Biochemist: The target is a polymerase nucleotidyl transferase domain-containing protein.

Target sequence: MPDKGLGRKDIEDILHELKAGLRALYGERLVSVILYGSYARGEATDDSDIDVAVVLKGEVAPGREIDRMLDVTTDLSLEHNTLVGVIPVSVDALEKRNSPLLMNLRREGMSL

Starting minibinder: MTNEERLERKEKKIANLTKEFFKAIDEFKQAGKSKKDLKKKGKKVEDTFNNLMEAILNKYILVVVIIAEKKKNQ

This is the structural model for those sequences.
């Protein structure tokens, strides 16, 4: 039978480590860390990335925010031999916009 | 699975999402004159563009991971 990827406990540990690292970078600007994608849907395999939305107060410039987060996401990805993929989103976008990502976050997202 | 294998998969995903984006643009060019049809097809262009951009950003993170992995192994 094909492997189902990382277990729930492993995912929760990674998300807690990610949130702690991002809290150090962003302080109160960090609102939440939301798991989405195949792990959130229970459809993950060994090939699945860990897809995370990073919800931030204020204006979000995705390239700049990803660059700021790179050390944290890179260290976690190496430590756990998987890709921790992050997409920054603003609180305002999460409340008001209807992109496929944002609708998935509202429907299937698992906040920590 | 190796990070180089992950990169190959992301490049294939980006290629497919690029096709979807240009298909959406072509369908928008063929849209009827109704406001409803223009909005529907315009939304699809926007959605396919956002999907492509997410994939590109995730590839960027992976490239950084691969570079860091190589430095750690030196």
């Amino acid at each position: 039978m094909p492997d189902k990827g990382l277990g729930r406990k492993d995912i929760e540990d990674i998300l807690h480590e990610l949130k702690a690292g991002l809290r150090a970078l962003y302080g109160e600007r960090l609102v939440s860390v939301i798991l989405y994608g195949s792990y959130a849907r229970g459809e993950a395999t060994d090939d699945s990335d860990i897809d995370v939305a990073v919800v931030l107060k204020g204006e979000v410039a995705p390239g700049r925010e990803i660059d700021r987060m790179l050390d944290v996401t890179t260290d976690l990805s190496l430590e756990h031999n998987t890709l921790v993929g992050v997409i920054p989103v603003s609180v305002d976008a999460l409340e008001k916009r209807n992109s496929p990502l944002l609708m998935n976050l509202r429907r299937e997202g698992m906040s920590l | 699975m190796t990070n180089e294998e992950r990169l190959e998969r992301k490049e294939k995903k980006i290629a497919n999402l690029t096709k979807e984006f240009f298909k959406a643009i072509d369908e928008f060019k063929q849209a009827g004159k109704s406001k409803k049809d223009l909005k529907k097809k315009g939304k699809k262009v926007e959605d396919t563009f956002n999907n492509l951009m997410e994939a590109i950003l995730n590839k960027y993170i992976l490239v950084v991971v691969i570079i860091a992995e190589k430095k750690k192994n030196q």

Structural biologist: Every structure, gain, loss and tie here is computed rather than measured.

Biochemist: The binder's Ile61 rests against target Ile66 and Leu70. If we mutate isoleucine 61 to lysine, which way would binding move?

Structural biologist: Sharply downward, the prediction says, and no reliable bound arrangement emerges. Burying a charge beside those hydrophobic residues is probably costly.

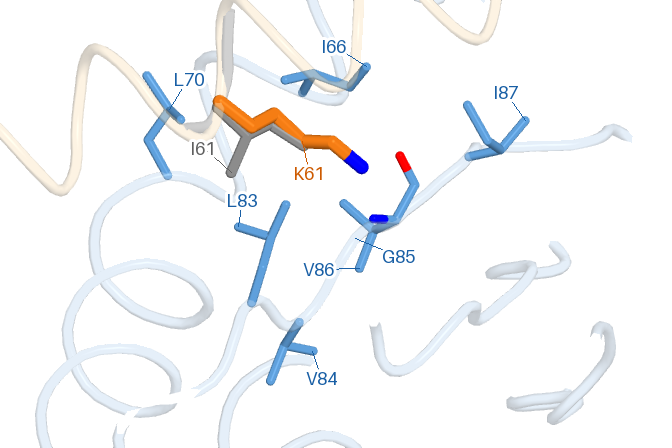
Isoleucine 61 to lysine, overlaid on the earlier pose, with the old side chain gray, the new orange, and target residues, including Ile66 and Leu70, blue. In every panel, a dashed line is a polar contact in that particular model; the text counts only contacts that most of the models share.

Biochemist: Binder Lys10 pairs with target Asp49 and touches Leu83, while binder Glu69 meets target Leu78. Do lysine 10 to isoleucine and glutamate 69 to methionine improve binding?

Structural biologist: No, predicted binding is far worse, with no dependable pose. Losing the salt bridge may matter, but neither mutation can be blamed individually.

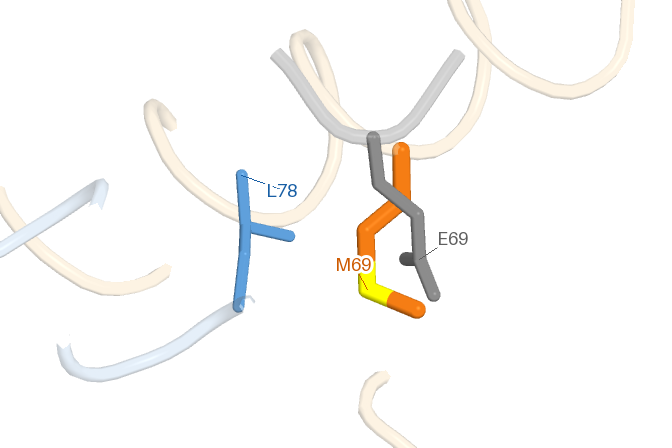
Glutamate 69 to methionine, beside target Leu78.

Biochemist: Binder Val65 nestles against target Thr74, Ser77 and Leu78; binder Asn73 has no lasting partner. Do valine 65 to alanine and asparagine 73 to lysine compromise binding?

Structural biologist: Yes, severely, by prediction, so the start remains the running best. The binder cannot be placed confidently. I suspect alanine underfills valine's site, though the lysine could contribute.

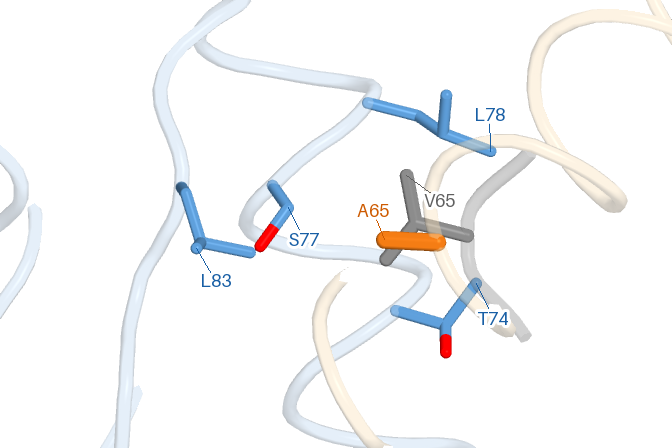
Valine 65 to alanine, near target Thr74, Ser77 and Leu78.

Biochemist: Binder Asn50 grazes target Ser99. How does asparagine 50 to aspartate alter the interaction?

Structural biologist: The modelled interaction is enhanced, making this the running best. Aspartate forms a salt bridge with target Arg97, the likely reason, and binder Glu54 gains a hydrogen bond to target Tyr36.

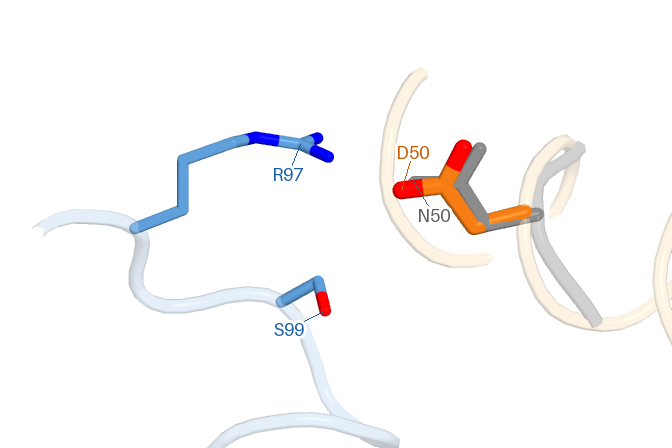
Asparagine 50 to aspartate, with target Arg97 and Ser99.

Biochemist: In that design, binder Ile61 contacts target Ile66. Is the binder improved by isoleucine 61 to glutamine?

Structural biologist: It appears so, by a large predicted margin, and the mutation carries forward. Glutamine still touches Ile66 and hydrogen-bonds to the backbone of target Val86. Its neutral amide probably satisfies a backbone group that isoleucine cannot, without lysine's charge. Elsewhere, binder Tyr60 gains a hydrogen bond to target Asp67, while binder Arg9, Leu57 and Leu62 lose contacts.

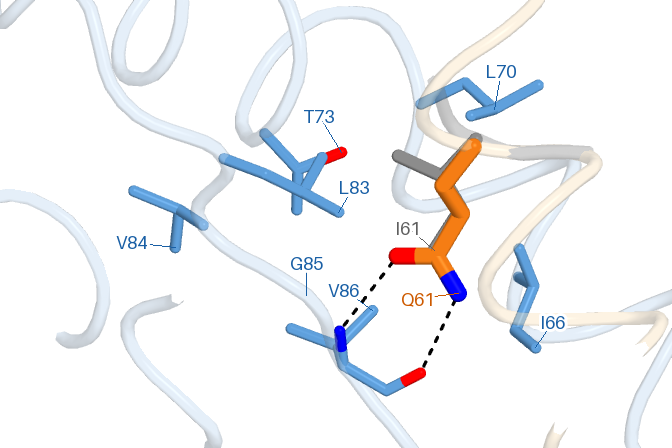
Isoleucine 61 to glutamine, among target Ile66, Leu70 and Val86.

Biochemist: Binder Leu57 and Val64 lie against target Ile66 and Leu70, respectively. With leucine 57 to tyrosine and valine 64 to glycine, where would binding go?

Structural biologist: Probably nowhere; the prediction stays flat and the pair is dropped. Tyrosine covers target Pro62, Gly63 and Ile66, while glycine only brushes target Thr74. A gain and a loss might cancel, or both changes might be neutral.

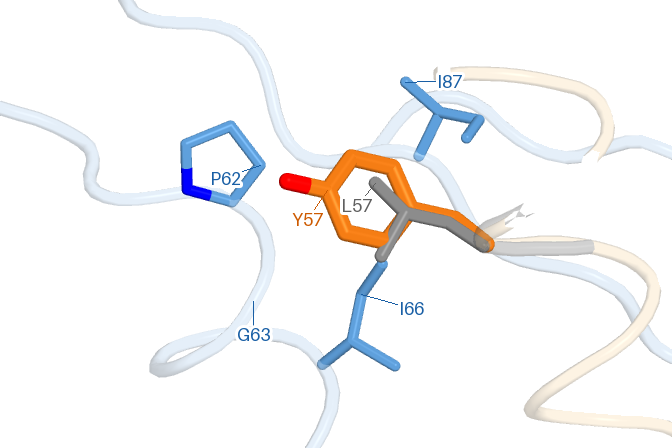
Leucine 57 to tyrosine, near target Pro62, Gly63 and Ile66.

Biochemist: Binder Leu57 still meets target Ile66, and binder Asn58 skims target Asp49, Asp51, Leu83 and Gly85. Do leucine 57 to tyrosine and asparagine 58 to isoleucine improve binding?

Structural biologist: Yes, predicted binding rises, and both join the running best. Tyrosine lies on target Pro62 and Ile66, and isoleucine on the target strand at Gly85 and Ile87. Binder Arg6 and Arg9 also regain contacts. Broader hydrophobic packing is a plausible cause, but neither mutation is isolated.

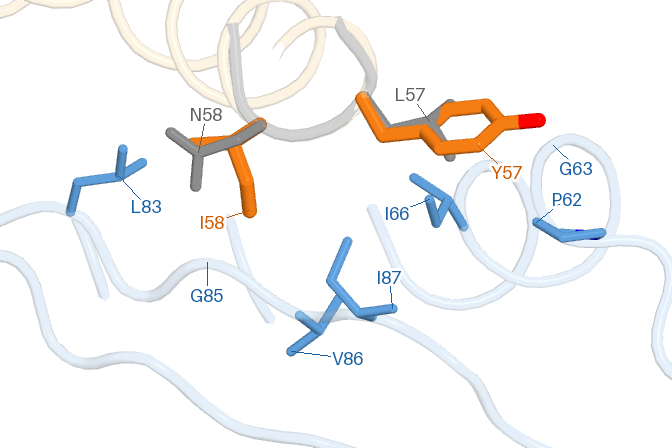
Leucine 57 to tyrosine and asparagine 58 to isoleucine, with target Pro62, Ile66, Gly85 and Ile87.

Biochemist: Binder Tyr60 touches target Ile66 and Leu70 and hydrogen-bonds to Asp67. Does tyrosine 60 to histidine compromise binding?

Structural biologist: No, it is predicted to roughly match the running best, which stays. Histidine barely reaches Leu70, suggesting that tyrosine's contacts are dispensable.

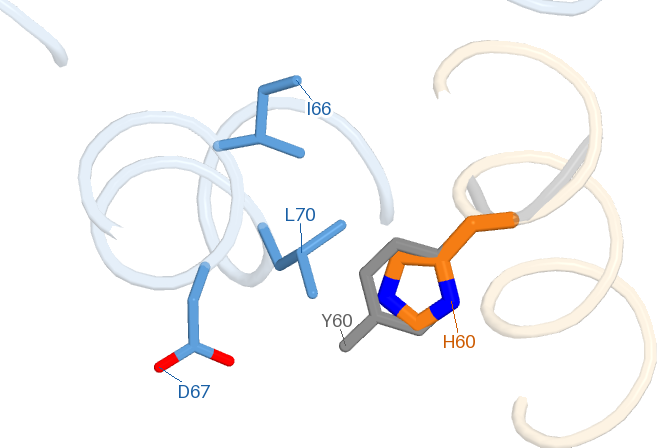
Tyrosine 60 to histidine, beside target Ile66, Asp67 and Leu70.

Biochemist: Binder Val64 leans on target Leu70. What does valine 64 to alanine do to the interaction?

Structural biologist: It leaves the computed strength essentially unaltered and is not kept. Alanine still reaches Leu70, so little bulk seems necessary. Binder Glu46 also pairs with target Arg97, without evident benefit.

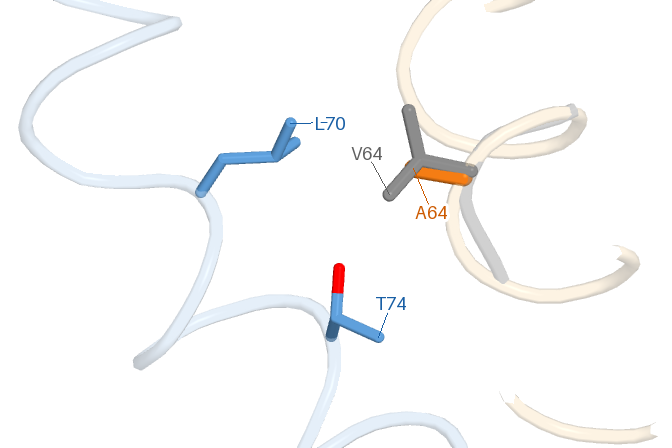
Valine 64 to alanine, near target Leu70 and Thr74.

Biochemist: Arg9, on the binder's first helix, forms a salt bridge with target Asp47. Is arginine 9 to tyrosine an improvement?

Structural biologist: It appears not; predicted binding hardly changes, so arginine stays. Tyrosine finds no steady partner, and binder Arg6 loses its contacts. The bridge may be worth little, as is common when water competes for the charges.

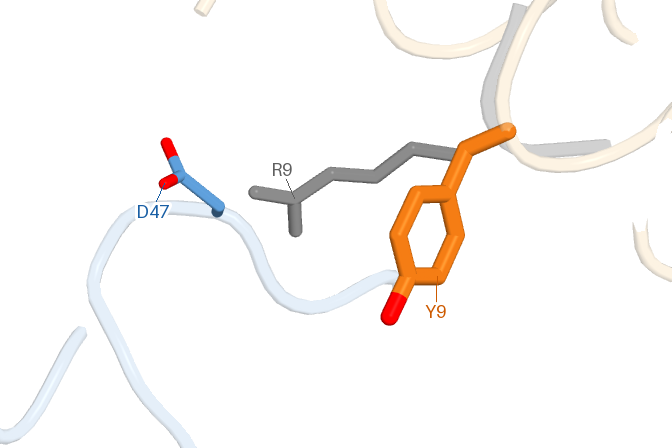
Arginine 9 to tyrosine, with target Asp47.

Biochemist: Binder Glu54 sits against target Ile87 and Leu101. Suppose we change glutamate 54 to alanine: which way does binding move?

Structural biologist: It is expected to stay level, and glutamate remains. Alanine scarcely touches Ile87, so the longer side chain apparently adds little overall.

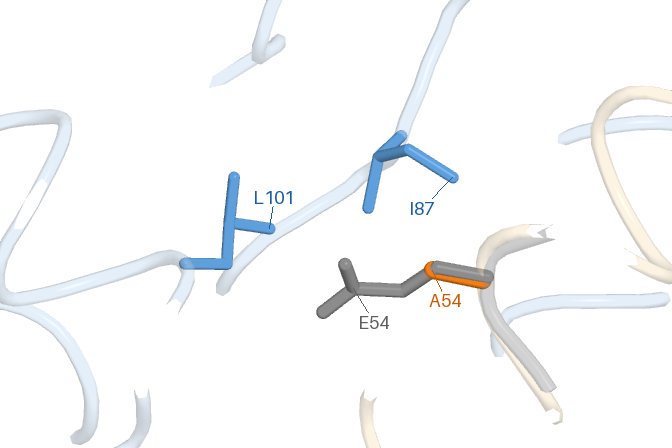
Glutamate 54 to alanine, near target Ile87 and Leu101.

Biochemist: Binder Arg9 pairs with target Asp47, while the binder's own Asp47 contacts target Pro100. Do arginine 9 to aspartate and aspartate 47 to glycine help?

Structural biologist: No, modelled binding is worse, and both are discarded. The new aspartate has no stable contact, glycine only grazes Pro100, and binder Arg6 and Lys43 lose hydrogen bonds to the target backbone. Since tyrosine is tolerated at 9, charge repulsion or glycine loosening the helix seems likelier than the missing bridge alone.

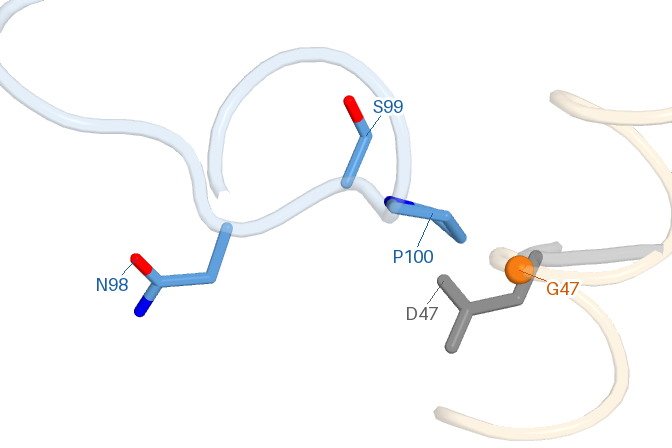
Binder aspartate 47 to glycine, by target Asn98, Ser99 and Pro100.

Biochemist: Binder Ile58 covers target Gly85 and Ile87. Does isoleucine 58 to arginine compromise binding?

Structural biologist: Yes, according to the prediction, so isoleucine stays. Arginine keeps the Gly85 contact, pairs with target Asp51 and hydrogen-bonds to target Tyr36, but leaves Ile87. Binder Arg6, Glu54 and Leu62 lose packing too. The polar bonds probably cannot repay that loss and the cost of stripping water from arginine.

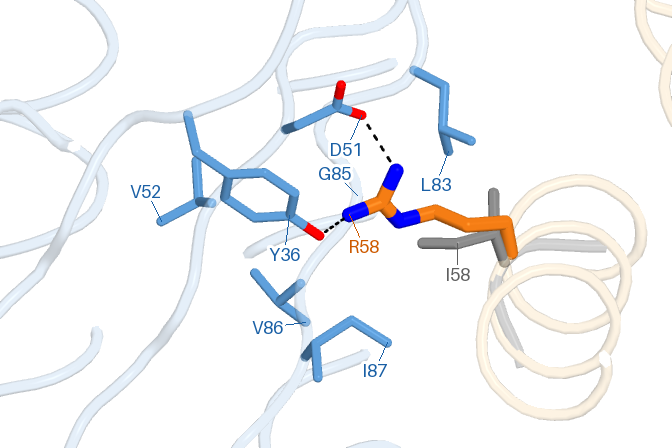
Isoleucine 58 to arginine, among target Tyr36, Asp51, Gly85 and Ile87.

Biochemist: Binder Tyr57 contacts target Pro62 and Ile66, and binder Leu62 meets target Leu83. How do tyrosine 57 to methionine and leucine 62 to isoleucine affect the interaction?

Structural biologist: Its predicted strength is about the same, and neither is adopted. Methionine lies against target Ile66 and Ile87, isoleucine retains Leu83, and polar contacts from the binder's first helix reshuffle. These hydrophobic replacements seem to do comparable work.

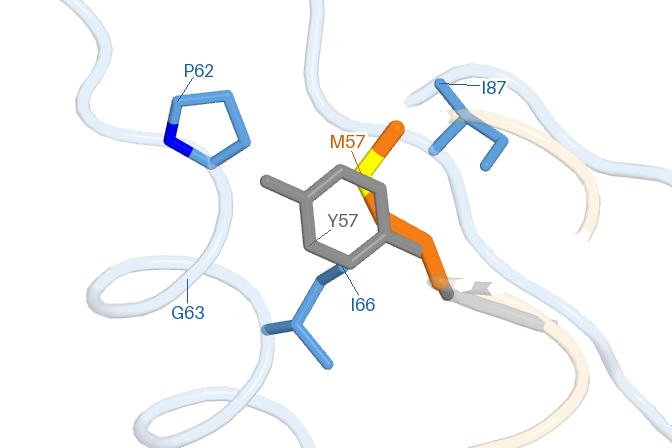
Tyrosine 57 to methionine, near target Pro62, Ile66 and Ile87.

Biochemist: Binder Tyr60 still bonds to target Asp67 and rests on Ile66 and Leu70. Is the binder improved by tyrosine 60 to phenylalanine?

Structural biologist: Apparently not; computed binding is similar, and tyrosine stays. Phenylalanine preserves the packing without the hydrogen bond, so the hydroxyl looks unnecessary.

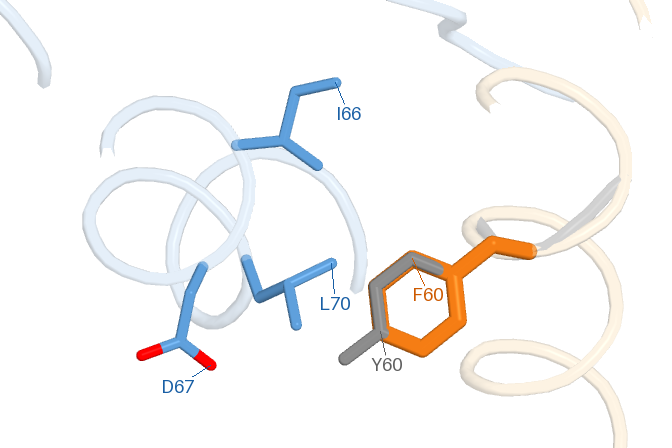
Tyrosine 60 to phenylalanine, with target Ile66, Asp67 and Leu70.

Biochemist: Binder Val64 touches target Leu70. If the running best acquires valine 64 to serine, where does binding head?

Structural biologist: Most likely nowhere; the prediction is level, so valine remains. Serine keeps the Leu70 contact and hydrogen-bonds to target Thr74, perhaps merely replacing a bond to water. Binder Tyr57 and Gln61 gain packing, while binder Arg6 loses its contacts.

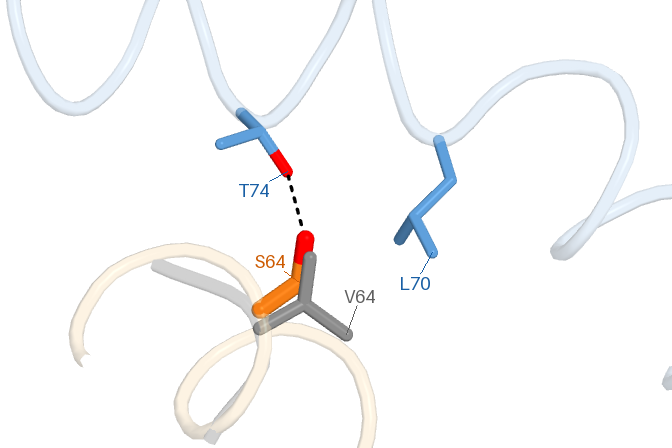
Valine 64 to serine, beside target Leu70 and Thr74.

Biochemist: Which design ranks best overall?

Structural biologist: The one combining asparagine 50 to aspartate, isoleucine 61 to glutamine, leucine 57 to tyrosine and asparagine 58 to isoleucine. It is predicted to bind far better than the start, with a confidently modelled interface.

Its sequence: MTNEERLERKEKKIANLTKEFFKAIDEFKQAGKSKKDLKKKGKKVEDTFDNLMEAIYIKYQLVVVIIAEKKKNQ

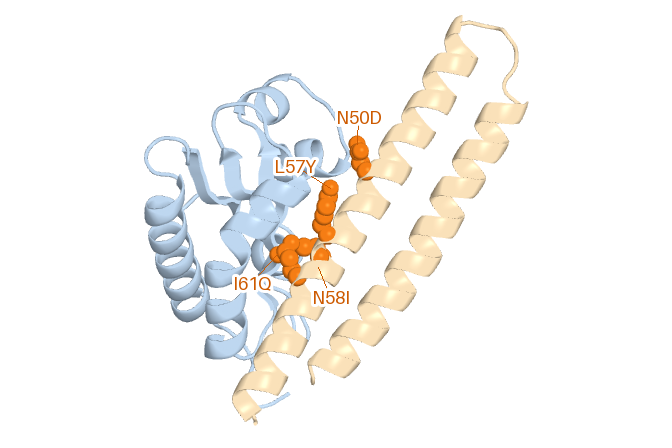
The final complex, with the target pale blue, the binder pale orange, and side chains that differ from the start as orange spheres.

Biochemist: What does this target want from a binder?

Structural biologist: The predictions favor an interface carried by the binder's second helix. Most clearly, they favor glutamine at 61, bonding to the backbone of target Val86, with hydrophobic side chains nearby at 57 and 58 covering target Ile66, Gly85 and Ile87. Aspartate is preferred to asparagine at 50, although its bridge to target Arg97 is not a steady contact in the final model.

Binder positions 54, 60 and 64 tolerate smaller side chains. Lysine at 61 and arginine at 58 are best avoided. Keeping binder Lys10, Asp47, Val65 and Glu69, and avoiding aspartate at 9, also looks prudent, though that evidence comes only from paired mutations.